The target is prefoldin subunit 6 from Bdelloidea.

Target sequence: MAPDLNKKLEDEVEKYRLTQNEMKKFVTQQQQLFITKTENDFVKQEFENLDSDSVIYKLVGPVLVKQELGEGKETVEKRLVYCEGELKRLAALMKDTEKKLEIHREVIAKIQQQIAANK

Starting minibinder: PRRYRLTLRSGNSKMEVVVMKAGEDWVVIIRPIATPDSEALPIDADAMRVSTIVANLIRDGYDPNDDEDEARFEVDIADFQ

Modelled complex:
Amino acid sequence: MAPDLNKKLEDEVEKYRLTQNEMKKFVTQQQQLFITKTENDFVKQEFENLDSDSVIYKLVGPVLVKQELGEGKETVEKRLVYCEGELKRLAALMKDTEKKLEIHREVIAKIQQQIAANK
Amino acid sequence: PRRYRLTLRSGNSKMEVVVMKAGEDWVVIIRPIATPDSEALPIDADAMRVSTIVANLIRDGYDPNDDEDEARFEVDIADFQ
């Protein structure tokens, strides 16, 4: 009875902490995807401004390797599509995780009130 | 910065080199610059020096915490041997 309330509180606090850790992982993934998307957006902008005299390269170690423009544009576009899809997936997961955090907070508050009422 | 824009000079000849990070890749765009009173710098004539300048810029100058859009430099290719 009373020992069960303390155990319930401990269990729910642990679930809350695990869910916080999950949210932290999602935030880190989101930040990396934003960086990658921004980088590829800048490359896309520069590719749109190329003229016939421009040559693109990929740096492999200390060596510049010539790259076909069509292949380069396709690679950047594929990366942008991937980033946008992953950002949408993460936003949905983070929204669900926020709901779980709110539920855990509500349960913890109720258990704490019950403990306080049992003088 | 998100990109570097270099003007590389060899005598009266110039080229523009844009260096951008894209994930784990580095994309380099080279464009000869011709003006009414100068010839464009031939890309193939100095490709190894250009590679060295770009590699040094990345190794020594890249700061991933700098969120400026663009950094601009002018470099005389003769200074790199």

All structures and binding effects here are computed rather than measured, so they may be mistaken.

## Step 1: A22V

Q: The parent sequence, meaning the best design so far, is initially the starting minibinder. Its Ala22, in the second strand, only grazes the target's Glu39, Asn40, Val43 and Arg79. Is A22V predicted to be tolerated without loss of affinity?

A: Yes, predicted affinity is about unchanged, and the parent sequence stays. Valine grazes the same residues, so its extra bulk apparently finds little to grip. The binder's Asp25 loses its salt bridge to target Arg79, and its Val27 loses contact with target Val43.

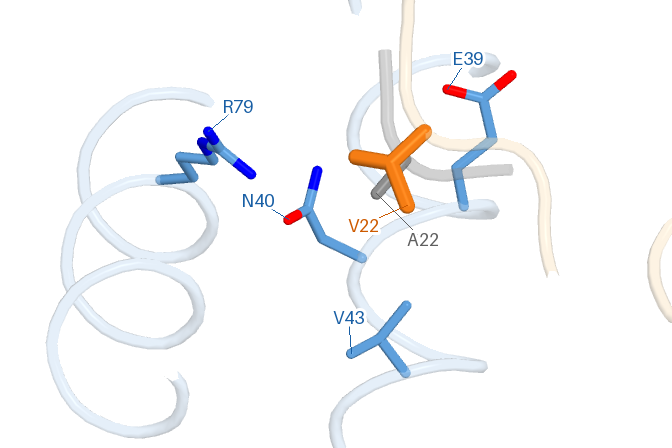
A22V beside target Glu39, Asn40, Val43 and Arg79, with the old side chain gray, the new one orange and target residues blue. In every panel, a dashed line is a polar contact in that particular model; only those that persist from model to model count as bonds in the text.

## Step 2: D25N+D69E

Q: Binder Asp25, in the third strand, forms salt bridges with target Lys58 and Arg79, while binder Asp69, in a loop, rests against target Phe42. Is D25N+D69E likely to harm binding?

A: No, it is likely neutral and is not kept. Asn25 still lies against Lys58 but forms no salt bridges, and Glu69 still meets Phe42. Those charge pairs seem dispensable, although one change could mask the other.

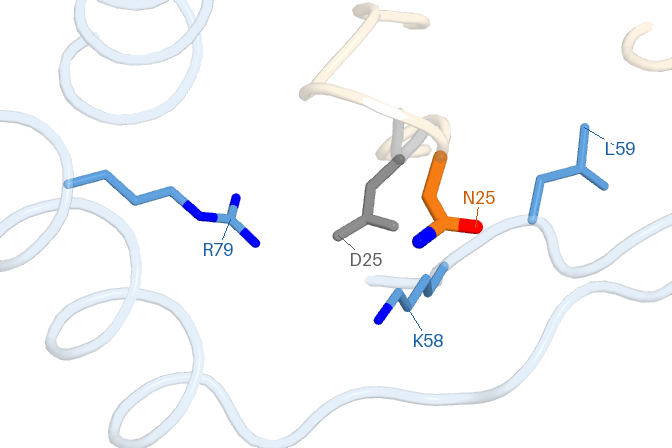
D25N with target Lys58, Leu59 and Arg79.

## Step 3: V27A+P32K

Q: Binder Val27, in the third strand, packs against target Val43 and Phe47, and Pro32, in the following loop, against target Asp53. Is V27A+P32K predicted to strengthen or weaken binding?

A: It is predicted to weaken it and is dropped. Ala27 only brushes target Tyr57, and Lys32 hardly reaches Asp53 despite their opposite charges. Lost hydrophobic packing is a plausible cause, but the two changes cannot be judged separately.

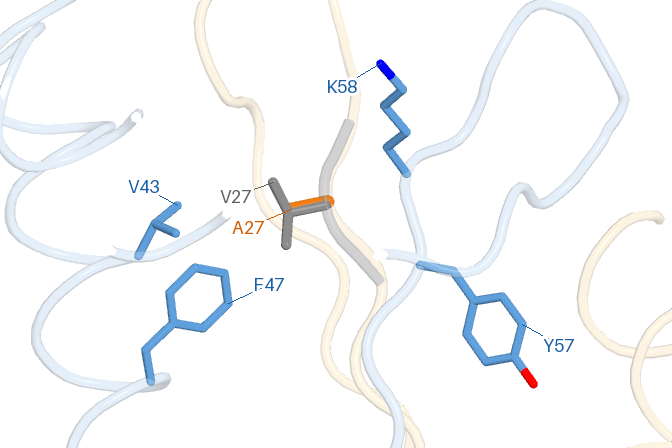
V27A with target Val43, Phe47, Tyr57 and Lys58.

## Step 4: V27I

Q: Binder Val27 again starts against Val43 and Phe47 on the target's helix. Is predicted binding diminished in the V27I variant?

A: No, the prediction improves, and V27I joins the parent sequence. Ile27 packs against Phe47, while the binder's Ile29 loses contact with target Ile56. No new contact explains the gain, but isoleucine keeps valine's strand-friendly branching, and its extra carbon may fill this hydrophobic space better.

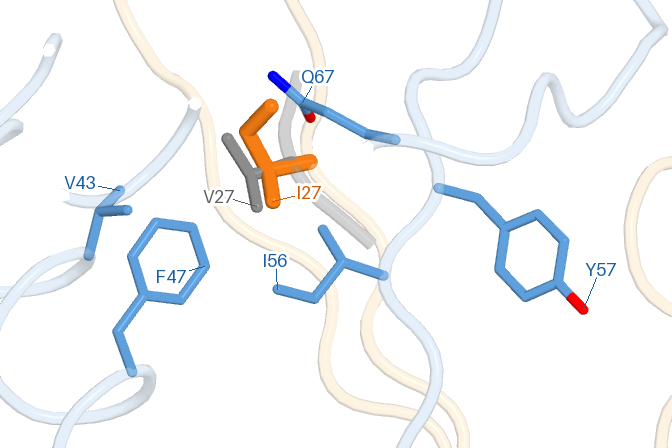
V27I with target Val43, Phe47, Ile56, Tyr57 and Gln67.

## Step 5: A22G

Q: In the new parent sequence, Ala22 lightly touches the target's Glu39, Val43 and Arg79. Is A22G expected to be tolerated without loss of affinity?

A: Yes, expected affinity holds about level, and the change is set aside. The Gly22 backbone hydrogen-bonds to Arg79, and binder Lys21 settles against Glu39. With glycine, alanine and valine faring alike, this side chain probably matters little.

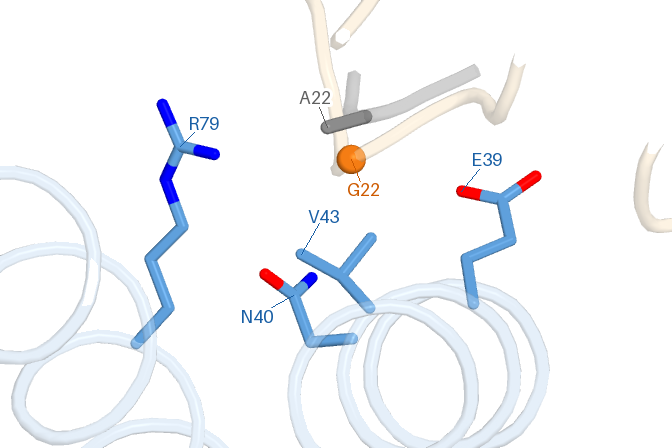
A22G with target Glu39, Asn40, Val43 and Arg79.

## Step 6: A45D

Q: Ala45, in the binder's helix, has no stable contact with the target. Is A45D likely to harm binding?

A: No, it is likely neutral, so Ala45 stays. Aspartate makes no lasting contact either, and its charge is presumably too distant to affect the interface.

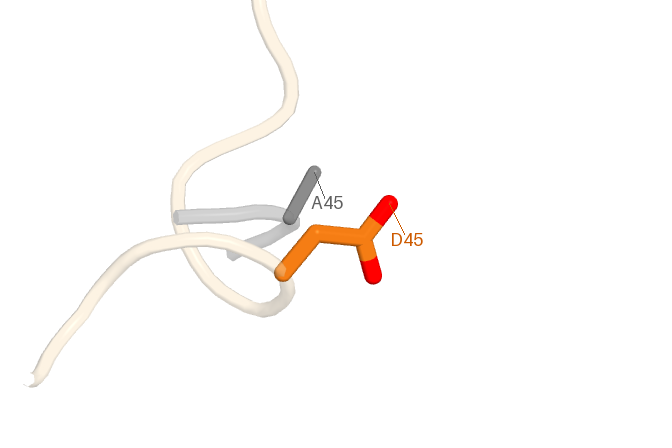
A45D, with no target residue near enough to be drawn.

## Step 7: G61N

Q: Gly61, farther along the binder's helix, also lacks a lasting target contact. Is G61N predicted to strengthen or weaken binding?

A: Neither; predicted binding stays about the same, and the parent sequence stands. Asn61 remains clear of the target, which suggests room for a polar side chain but no partner for it.

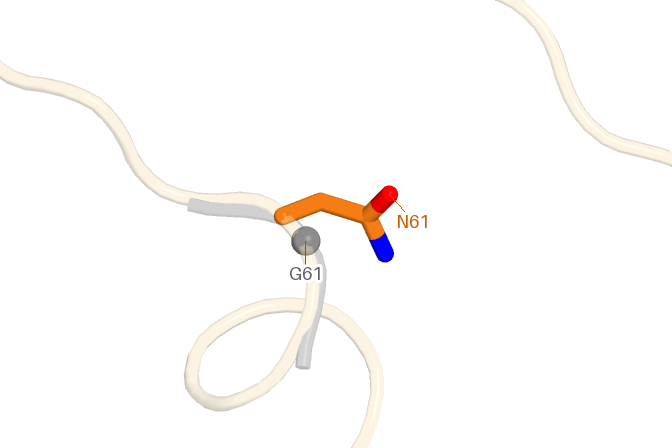
G61N, which has no target residue close enough to show.

## Step 8: R5S

Q: Arg5, in the binder's first strand, forms a salt bridge with target Glu46. Is predicted binding diminished in the R5S variant?

A: Yes, it is diminished in the model, and the change is rejected. Ser5 makes no stable target contact. Binder Arg2 and Arg3 also come off target Phe42, and Arg3 stops packing against Glu46, though binder Arg31 gains contact with target Ser54. The cost may reflect this wider loosening more than the salt bridge alone, since small, polar serine gives a strand little support.

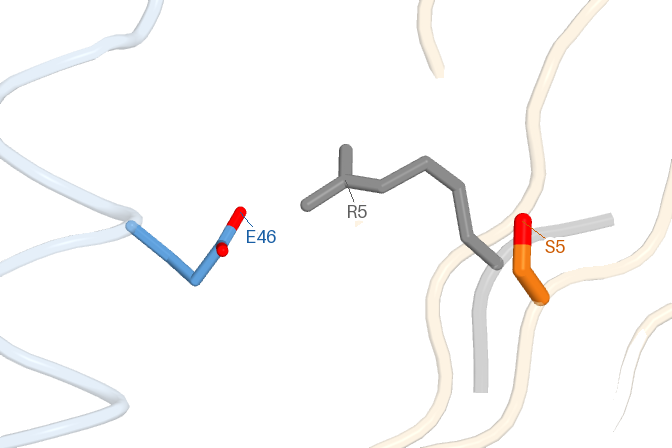
R5S with target Glu46.

## Step 9: R2L

Q: Arg2, in the binder's opening loop, lies against target Thr38 and Phe42. Is R2L predicted to be tolerated without loss of affinity?

A: Yes, modelled affinity is essentially unchanged, and Arg2 is retained. Leu2 keeps the Phe42 contact and gives up Thr38. Covering the aromatic ring with side-chain carbons seems sufficient, with no need for a charge.

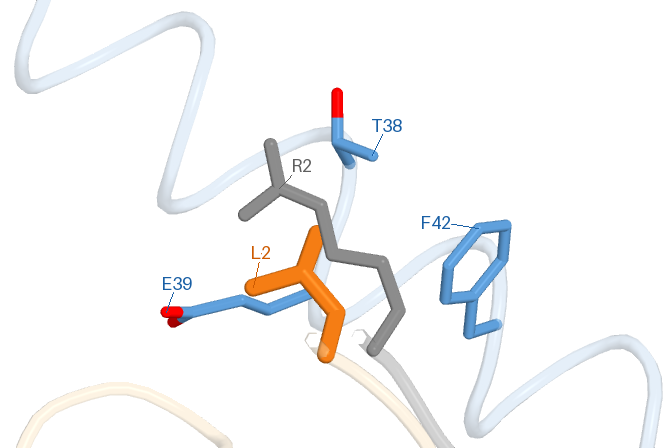
R2L with target Thr38, Glu39 and Phe42.

## Step 10: R5I

Q: The parent sequence still pairs its Arg5 with target Glu46. Is R5I likely to harm binding?

A: No, it is likely neutral, and it is not adopted. Ile5 has no lasting target contact, and binder Arg3 and Val18 lose packing, while binder Met20 gains target Phe42. Both serine and isoleucine remove the salt bridge, so that loss alone cannot explain serine's result. Isoleucine may compensate by supporting the strand better.

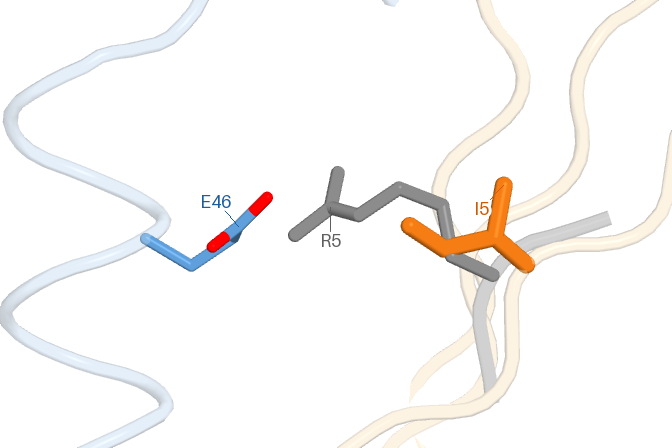
R5I with target Glu46.

## Step 11: I30L

Q: Ile30, in the binder's third strand, makes a backbone-to-backbone hydrogen bond with target Val55 and packs against target Tyr57. Is I30L predicted to strengthen or weaken binding?

A: Neither; the prediction is about level, and Ile30 stays. Leucine preserves both interactions. The hydrogen bond uses no side-chain atoms, and Tyr57 appears to accept either hydrophobic shape.

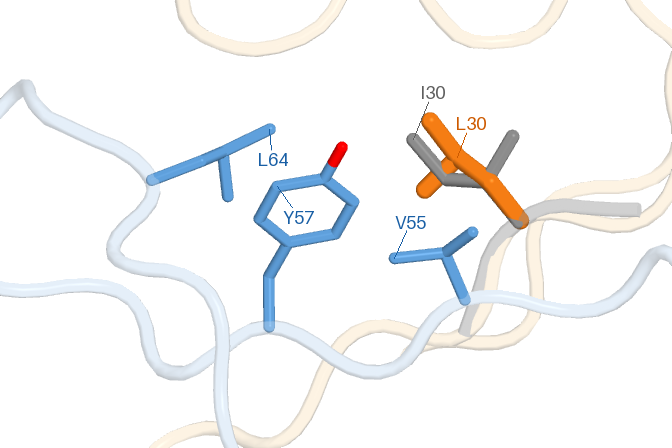
I30L with target Val55, Tyr57 and Leu64.

## Step 12: M20W

Q: Met20, in the binder's second strand, sits against target Val43 and Glu46. Is predicted binding diminished in the M20W variant?

A: Yes, predicted binding falls sharply, and the change is discarded. Trp20 keeps only Val43. Binder Ile27 trades target Phe47 for Lys58, while binder Arg3 and Asp69 lose their packing on target Glu46 and Phe42, respectively. The rigid indole probably pries the binder from the target's helix, where slender, flexible methionine fits.

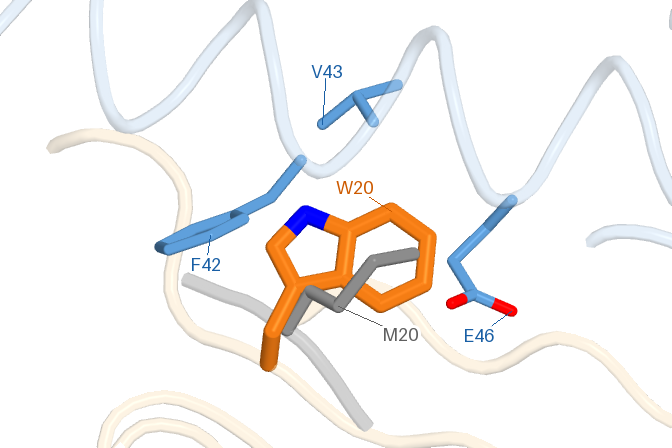
M20W with target Phe42, Val43 and Glu46.

## Step 13: S51I+N65F

Q: Ser51, in the binder's helix, hydrogen-bonds to the backbone of target Pro62 and packs against target Leu64. Binder Asn65, in a loop, has no stable target contact. Is S51I+N65F predicted to be tolerated without loss of affinity?

A: Yes, and predicted affinity even improves, so both changes enter the parent sequence. Ile51 loses the hydrogen bond and only skims Leu64, while Phe65 packs against target Gln31 and Ile35. Binder Met20, Lys21 and Ala22 also gain contacts with target Phe42, Glu39 and Arg79, respectively. Added hydrophobic coverage may help, but neither change can be credited alone.

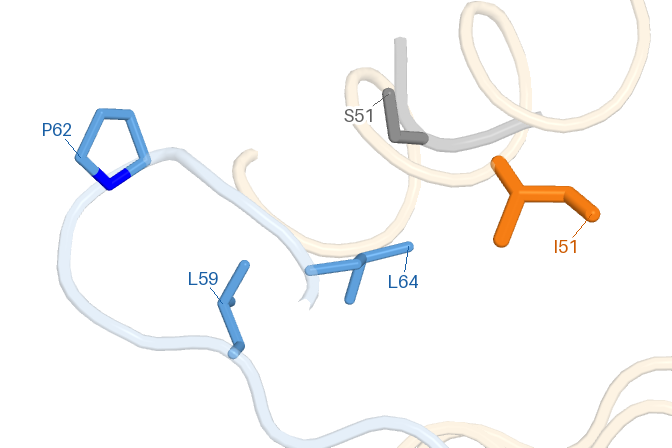
S51I with target Leu59, Pro62 and Leu64.

## Step 14: G23N

Q: Gly23, in the turn between the binder's second and third strands, just grazes target Glu39, Asn40 and Arg79. Is G23N likely to harm binding?

A: No, it is likely neutral and is not carried forward. Asn23 makes a backbone hydrogen bond to Glu39, but binder Lys21 leaves Glu39 and binder Ala22 loses its bond to Arg79. Asparagine often suits turns, and the gains and losses may cancel.

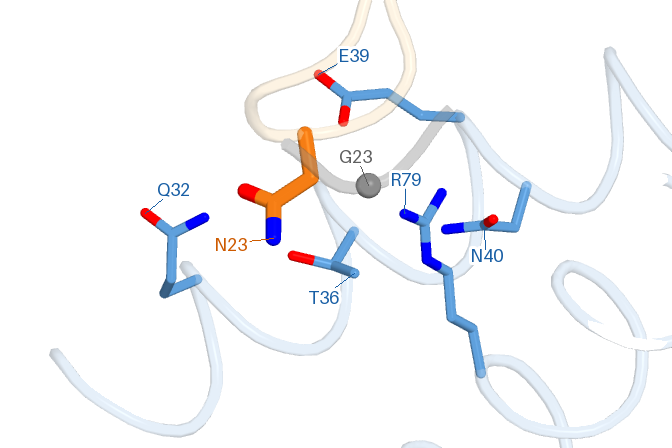
G23N with target Gln32, Thr36, Glu39, Asn40 and Arg79.

## Step 15: R2T+F65W

Q: In the binder's loops, Arg2 touches target Thr38 and Phe42, and Phe65 touches target Gln31 and Ile35. Is R2T+F65W predicted to strengthen or weaken binding?

A: Neither; predicted binding is much the same, and the parent sequence remains. Thr2 keeps Phe42, as leucine did, while Trp65 finds no stable contact. Unless the changes offset each other, the packing of Phe65 may be less important than it looks.

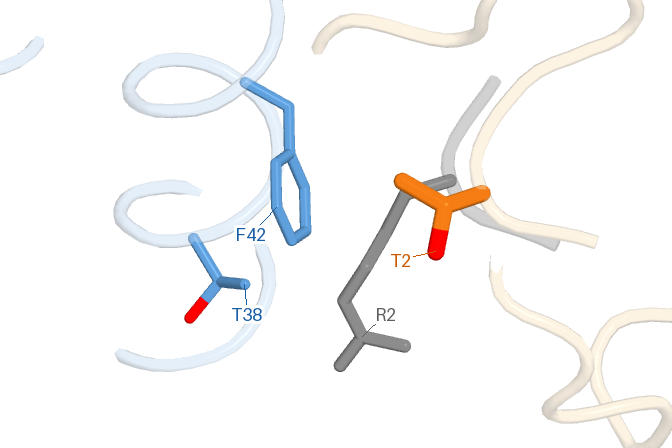
R2T with target Thr38 and Phe42.

## Step 16: W26F

Q: Trp26, in the binder's third strand, pairs its backbone with target Leu59 and packs against that residue. Is predicted binding diminished in the W26F variant?

A: No, it is enhanced in the model, and W26F is kept. Phe26 preserves both interactions. Binder Asp25 loses its salt bridge to target Arg79, and binder Glu16 replaces Glu70 as the like charge near target Glu46. These contacts do not explain the gain, though the smaller ring may fit more easily.

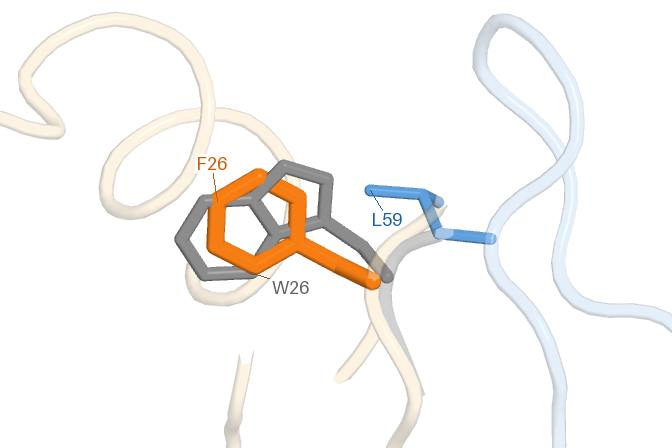
W26F with target Leu59.

## What the target wants

The best design carries W26F+V27I+S51I+N65F and is predicted to bind far better than the starting minibinder.

Final sequence: PRRYRLTLRSGNSKMEVVVMKAGEDFIVIIRPIATPDSEALPIDADAMRVITIVANLIRDGYDPFDDEDEARFEVDIADFQ

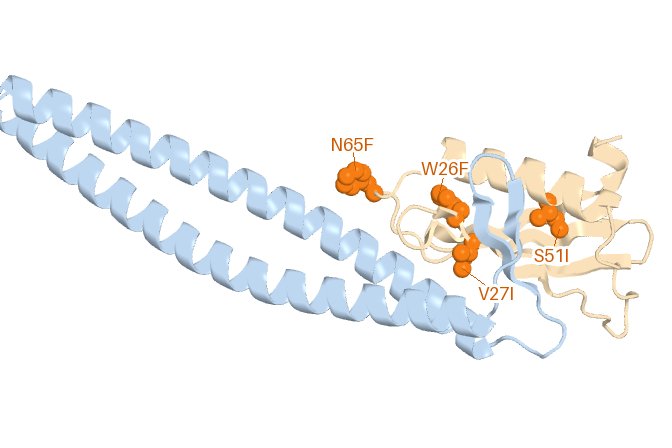
The whole final complex, with the target pale blue, the binder pale orange and side chains that differ from the start as orange spheres.

The predictions favor a binder strand that pairs with the target's own, with binder positions 26, 28 and 30 hydrogen-bonding through the backbone to target Leu59, Tyr57 and Val55. Hydrophobic side chains suit this strand: phenylalanine over tryptophan at 26, isoleucine over valine at 27 against target Val43 and Phe47, and either isoleucine or leucine at 30.

Against the target's helix, the models favor flexible methionine at binder position 20, touching target Phe42, Val43 and Glu46. Binder Arg3 and Arg5 pair with Glu46, although isoleucine also serves at 5. Binder Ile51 and Phe65 are favored as a pair, while positions 2, 22, 23, 45 and 61 tolerate the alternatives tried.

The predictions argue most strongly against tryptophan at binder position 20, and also against serine at 5 and against alanine at 27 combined with lysine at 32.